Editing a minibinder against a putative restriction endonuclease domain

The target is a putative restriction endonuclease domain-containing protein from Eubacteriales, and the sequence used here may be just one domain of it. The complexes are computer models, so every structure and binding outcome below is a prediction rather than a measurement.

Target sequence: MAIPQKQIYTEIDYYTLPEDVRAELIDGQIYYQTAPSRIHQKILGKIHQKIANYIDLKAGLCEVYPSPFAVKLWEERTTIVEPDISVICDPNKLTERGCTGAPDWIIEIISPGNSSHDYVRKLNLYAGAGVREYWIVNPINRTVLVYYLEESKFEVSSYTFQDKIKVNIYDDFWINFMEINP

Starting design: MKEILEEIIKIAEELTDITEKAEEKFSDYVEATFGKEVWADDENESTLIANSFLDIALDLNTIKMKAENLLKQ

Structure prediction before any mutation:
Amino acid sequence: MAIPQKQIYTEIDYYTLPEDVRAELIDGQIYYQTAPSRIHQKILGKIHQKIANYIDLKAGLCEVYPSPFAVKLWEERTTIVEPDISVICDPNKLTERGCTGAPDWIIEIISPGNSSHDYVRKLNLYAGAGVREYWIVNPINRTVLVYYLEESKFEVSSYTFQDKIKVNIYDDFWINFMEINP
Amino acid sequence: MKEILEEIIKIAEELTDITEKAEEKFSDYVEATFGKEVWADDENESTLIANSFLDIALDLNTIKMKAENLLKQ
């Protein structure tokens, strides 16, 4: 029986990684990311555009950021993630390096070859950090899982790419996934 | 009800560990047999099977999280 050897990494270690290395720091461990596919980038760009347009129309305080964008979920816990899309509505959380504290809404787009348990770990991290809404967009089976986590809720709804999907944190915003990747 | 919920959480955790090991073995088999580039093909049977492991992991987590929320009540 082998006990995994753990080297504990810090925030400084994360920020001193080579510029061409993409990684996340989760509870002191570095998780390297592969380059996204063209389809992943297309879906990310289209979703980001829909959100940015809504935010511009609403004239609110929210800002939306595509990856790479560093989100330090806690001040004292060694966890820095790089979600595909982050929506932050509290400007006090925005820093020169990214975001400190939980975004209001995180969207992750599935990439084949990543461990499924990484997505479950992130769901639990985001719920614990106070993320209000979390979407898992799966282009492989063309589904969208929407987790509404606000106020200790754990509400999950399943949609397909044929649906208009209500964004729970807003009163009047839907994303029509037929327009994202028909 | 509390004891039943705790048992459900424990079972979900055990099943999560089992499926994680199975997913790792499947991924190792696919990469050794077909190479890592197979993952770029969203319609490949290996990719579809790998996606089923994700569905299982998310469902088990949903069972666990909902049972934990009921314990808080």

The binder has 73 residues and meets the target mainly through its third helix. Near the start of that helix, T47 rests against the target's P112 and I140, and N51 hydrogen bonds to the target's N138. Next come L54 and L58, which lie against the target's I110, S116, Y119, V120 and I136. Farther along, N61 hydrogen bonds to the target's N124, while T62 and M65 meet its F154.

From the first helix, E20 touches the target's H117 and E23 hydrogen bonds to its S116. From the second, W39 covers the target's P112 and G113. Each mutant makes one edit to the binder and is compared with the baseline, the design leading at that point.

1. L58H changes a third-helix leucine that lies against the target's V120 and I136. If this edit were made, binding would probably be severely compromised. The model cannot place the mutant on the target with confidence. A flat, polar imidazole is likely a poor substitute for a branched hydrocarbon among these nonpolar side chains.

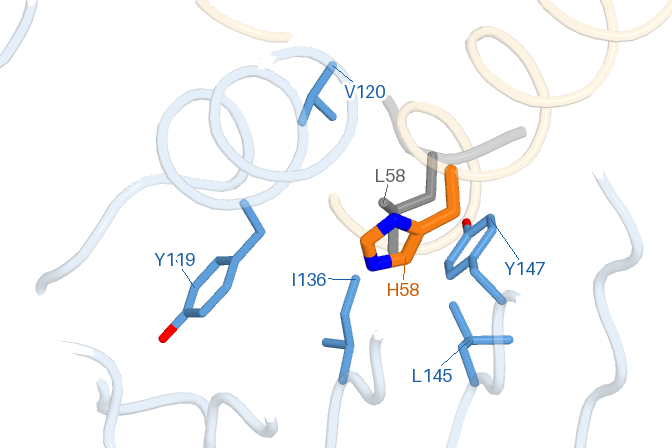
L58H beside the target's Y119, V120, I136, L145 and Y147, with the old side chain in gray, the new one in orange and target residues in blue. Each close-up shows one of several predicted models, with close polar atoms joined by dashes; some don't hold up in repeat predictions, and the text doesn't count them.

2. A57R replaces a third-helix alanine that only grazes the target's S116 and V120. In this variant, the binder's predicted hold is much weaker. No reliable docked arrangement emerges. The alanine may touch so little simply because it is small, in a spot too cramped for a long, charged arginine.

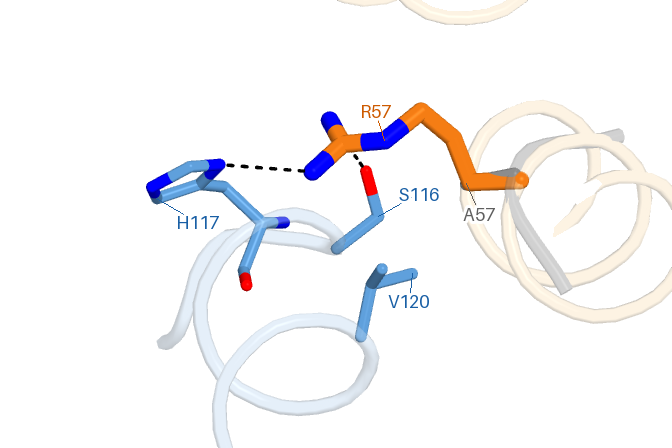
A57R with the target's S116, H117 and V120.

3. L58W puts tryptophan in place of the leucine that meets the target's V120 and I136. The predicted effect on binding is strongly negative. As with histidine, the model finds no convincing placement. Tryptophan offers plenty of nonpolar surface, so polarity alone seems not to explain both results, and a rigid ring may simply be the wrong shape.

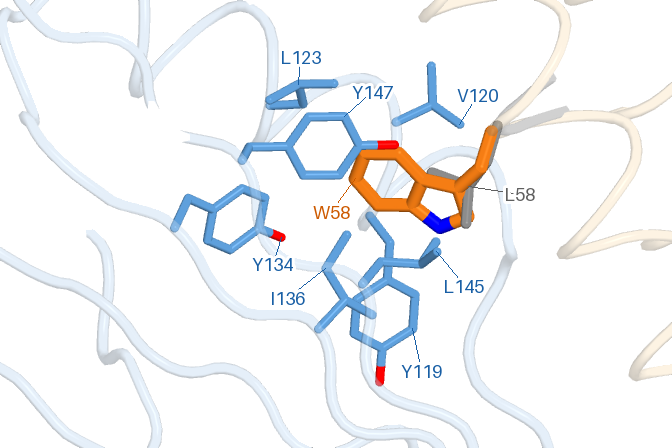
L58W with the target's Y119, V120, L123, Y134, I136, L145 and Y147.

4. E43S edits the loop before the third helix, where the glutamate has no lasting contact with the target. This mutant is predicted to bind about as strongly as the baseline. Serine makes no consistent contact either, which probably explains why removing the charge matters so little. The starting design remains the baseline.

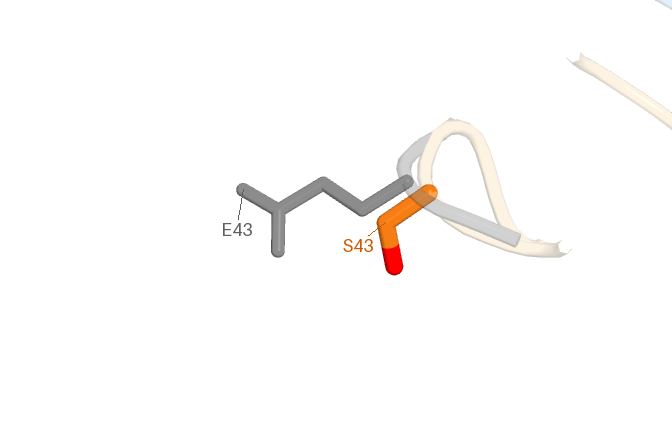
E43S, with no target residue close enough to be drawn.

5. N51H swaps out the asparagine that hydrogen bonds to the target's N138 and leans on its I140. The model suggests that this leaves affinity lower than before. The resulting complex is too uncertain to read contacts from. Histidine can form hydrogen bonds, but its ring may not reproduce the geometry of asparagine's compact amide.

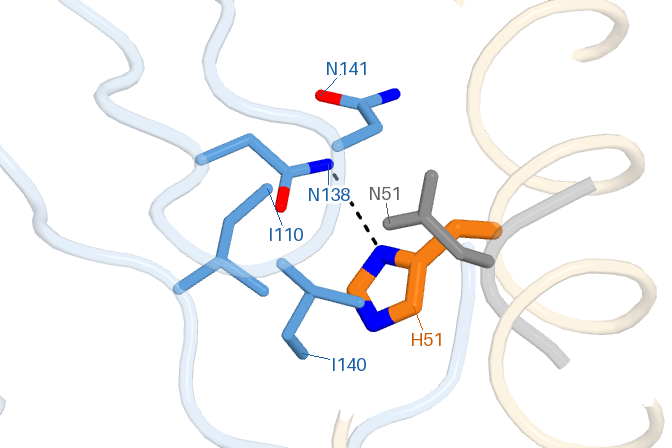
N51H with the target's I110, N138, I140 and N141.

6. K66N shortens a lysine late in the third helix that just brushes the target's F154. With this edit, binding would probably be essentially untouched. Asparagine brushes F154 too, while elsewhere E23 picks up the target's S115 and T62 slips off F154. A positive charge seems dispensable here, and the baseline keeps its lysine.

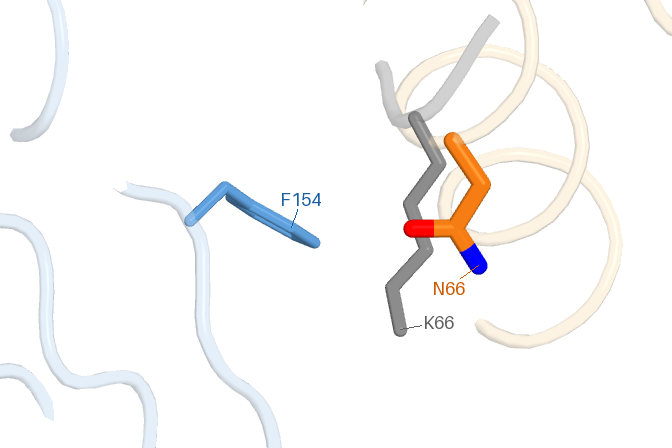
K66N with the target's F154.

7. L54Q replaces the leucine nestled against the target's I110, S116 and Y119. In the L54Q variant, the computed hold on the target is weaker. Glutamine keeps I110 and S116 and hydrogen bonds to the target's backbone at S111 and N114, but loses Y119. Those bonds probably fail to repay the cost of taking an amide out of water and giving up leucine's nonpolar contact.

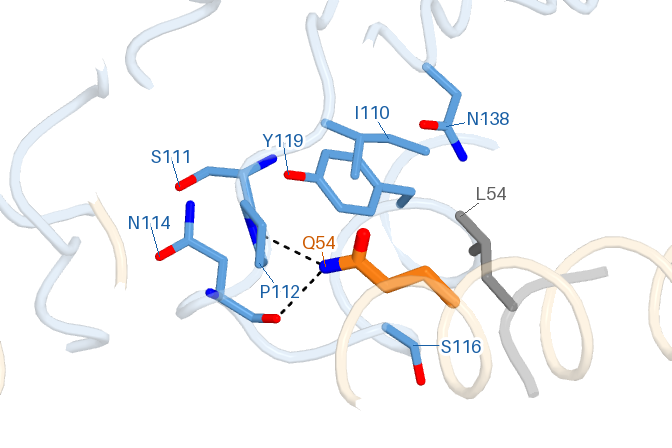
L54Q with the target's I110, S111, N114, S116 and Y119.

8. T62L changes a third-helix threonine that touches the target's F154. The modelled effect on binding is negative. Leucine meets the target's V156 instead, and M65 gains a contact with its L123. Extra hydrocarbon is apparently not enough, and the site may prefer threonine's smaller size or its hydroxyl.

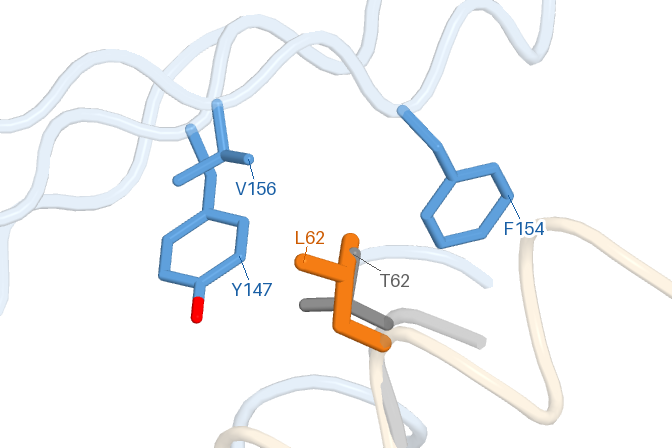
T62L with the target's Y147, F154 and V156.

9. E20T replaces the first-helix glutamate that rests against the target's H117. This mutant is predicted to bind more strongly than the baseline, and takes its place. Threonine touches both S116 and H117. On the third helix, T62 trades the target's F154 for V156 and a hydrogen bond to Y147, while K64 gains a hydrogen bond to N124. A shorter, uncharged side chain may let the whole binder settle more snugly.

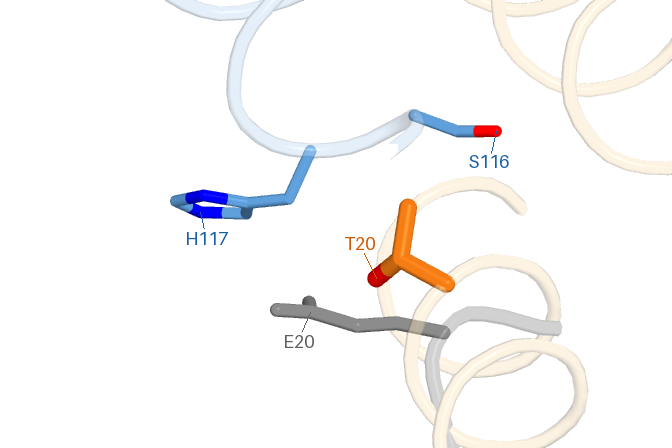
E20T with the target's S116 and H117.

10. K64L, made on the new E20T baseline, replaces the lysine that now hydrogen bonds to the target's N124. The model suggests that affinity ends up lower than before. Leucine cannot make that bond and finds no regular partner. T20 also loses the target's S116, and T62 loses Y147 and V156, so the lysine may help keep the binder seated.

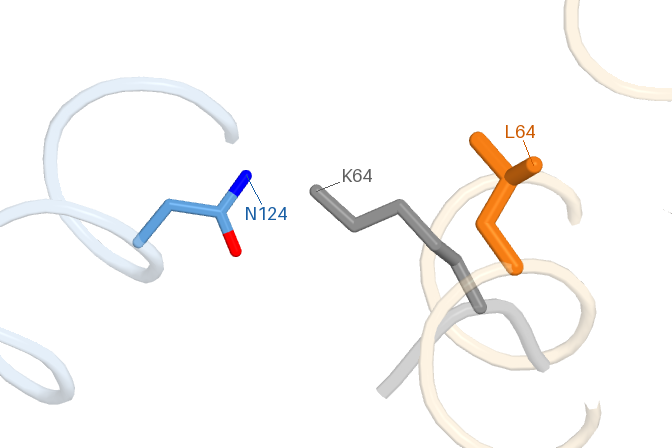
K64L with the target's N124.

11. D55Y changes a third-helix aspartate that hydrogen bonds to the target's N141. If this edit were made, binding would probably be compromised. Tyrosine lies against the target's N138, N141 and L145 and hydrogen bonds to T143. However, the binder's L54 backbone loses a hydrogen bond to the target's S116, T20 loses its contact with that serine, and K64 lets go of N124. The bulky ring may win its local contacts by nudging the binder out of position.

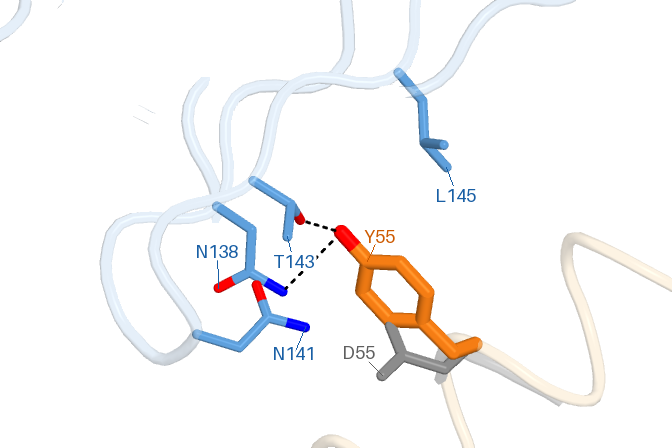
D55Y with the target's N138, N141, T143 and L145.

12. L54Q returns, this time alongside E20T. Here the leucine touches the target's I110, S116 and Y119, and its backbone hydrogen bonds to S116. In this variant, the predicted hold is again weaker. Glutamine touches S116 and bonds to the target's N114 backbone, but leaves I110 and Y119, and the N61 and T62 hydrogen bonds disappear. Both backgrounds point to a preference for nonpolar contact at position 54.

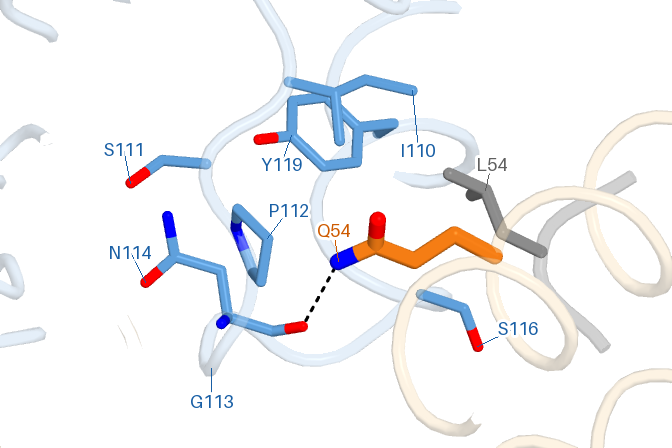
L54Q with the target's I110, N114, S116 and Y119.

13. L58F replaces a leucine that, in the current baseline, lies against the target's I136 and L145. The computed effect on binding is strongly negative. Phenylalanine keeps both and adds Y119, V120 and Y147, yet T20 loses the target's S116 and H117, and N61 loses its bond to N124. The ring may prop the two proteins apart. Together with histidine and tryptophan, it suggests that this pocket accommodates aromatic side chains badly.

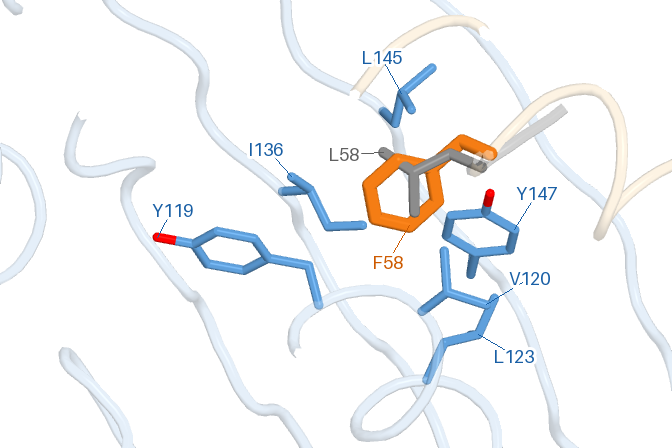
L58F with the target's Y119, V120, L123, I136, L145 and Y147.

14. D55Q puts glutamine in place of the aspartate that hydrogen bonds to the target's N141. This mutant is predicted to bind far more strongly than the baseline, and D55Q is carried forward with E20T. Glutamine only skims the target's N138, N141, T143 and L145, so the contacts do not explain the gain. It may help to shed a partly buried charge without adding tyrosine's bulk, and glutamine also tends to suit a helix better than aspartate does.

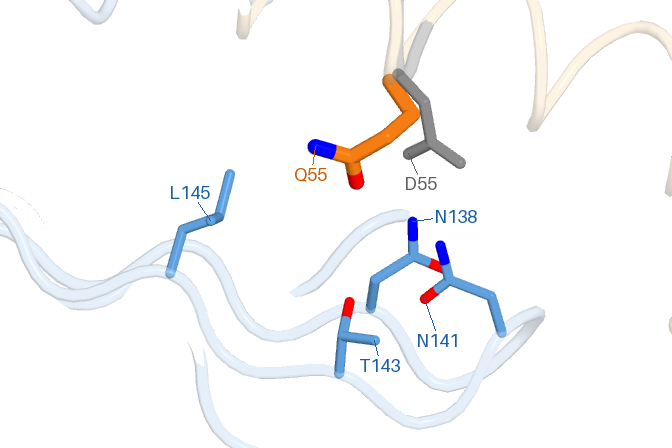
D55Q with the target's N138, N141, T143 and L145.

15. N51D, made on E20T+D55Q, turns the amide that bonds to the target's N138 and touches I140 into a carboxylate. The model suggests that this lowers affinity. Aspartate keeps both partners and adds a hydrogen bond to N141, while E23 loses its bond to the target's S116 backbone. Since the shape hardly changes, the likely cost is sheltering a charge from water. With the histidine result, this argues for a side chain that is both compact and neutral.

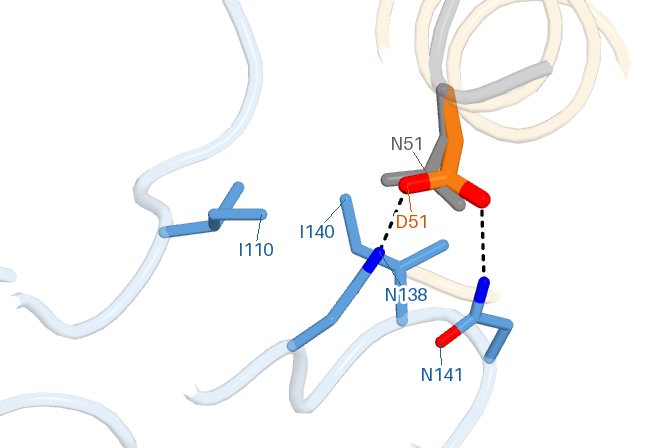
N51D with the target's I110, N138, I140 and N141.

16. L48V trims a third-helix leucine that makes only glancing contact with the target's I140. With this edit, binding would probably suffer. Valine has no persistent target contact, the binder's T16 loses the target's V120, and K64 loses its bond to N124. So faint an original contact explains little, but valine's branching next to the backbone may unsettle the helix.

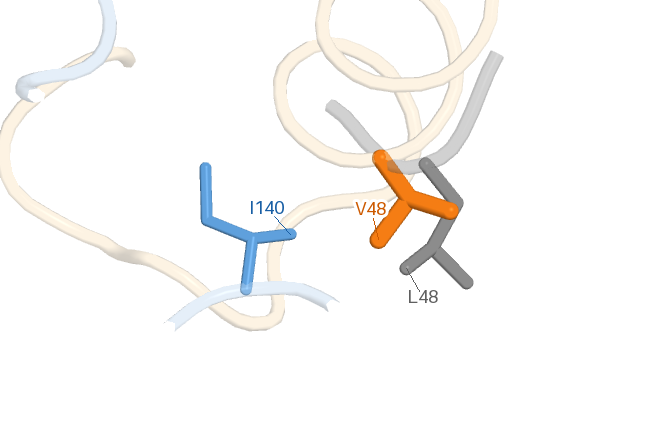
L48V with the target's I140.

17. K66E reverses the charge of a lysine that now rests against the target's F154. In the K66E variant, the modelled hold is much weaker. Glutamate still touches F154, but the binder's T16 loses the target's V120, and its T20 contact and L54 backbone bond with S116 both vanish. Asparagine was tolerated here in the starting design, so the added negative charge is the likelier culprit, perhaps repelled by acidic target residues near F154.

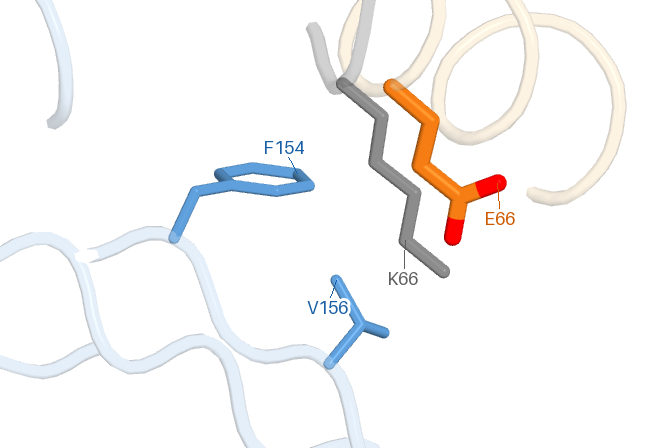
K66E with the target's F154 and V156.

18. D42Y changes an aspartate in the loop before the third helix that scarcely reaches the target's P112 and I140. The predicted effect on binding is positive, and the edit is kept. Tyrosine lies against the target's I39, P112, P139 and I140 and hydrogen bonds to S37. Its ring suits this patch of prolines and isoleucines, and a loop can probably accommodate the bulk without displacing the helix.

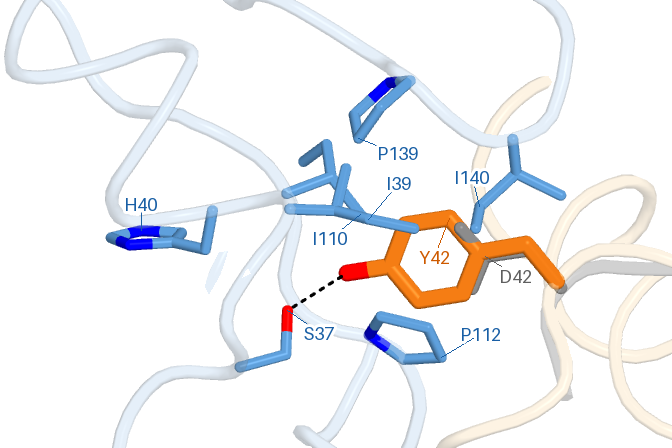
D42Y with the target's S37, I39, H40, I110, P112, P139 and I140.

The best design overall is E20T+D55Q+D42Y. It is predicted to bind far more strongly than the starting design, with a confidently modelled interface in which Q55 now hydrogen bonds to the target's N141.

Final design: MKEILEEIIKIAEELTDITTKAEEKFSDYVEATFGKEVWADYENESTLIANSFLQIALDLNTIKMKAENLLKQ

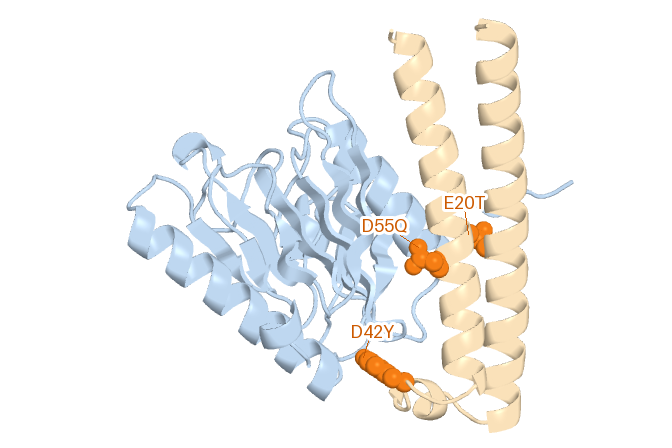
The whole final complex, with the target in pale blue, the binder in pale orange and the side chains that differ from the start as orange spheres.

So what does this target want? The predictions favor leucines at binder positions 54 and 58, against the nonpolar surface formed by the target's I110, Y119, V120, I136 and L145, with a small alanine at 57. Around that core they favor neutral amides at 51 and 55 facing the target's N138 and N141, threonine at 62 for Y147, and lysine at 64 for N124. At the edges, they favor threonine at 20 beside the target's S116 and H117, leucine over valine at 48, and tyrosine at 42 on the proline and isoleucine patch. E23, W39, T47, N61 and M65 also carry the modelled interface, though none is tested by an edit.

The predictions disfavor rings at 51, 55 and 58, arginine at 57, glutamine at 54, leucine at 62 or 64, and negative charge at 51, 55 or 66. Above all, they favor side chains that fit without disturbing the rest of the interface, since new contacts at one position often come with losses elsewhere.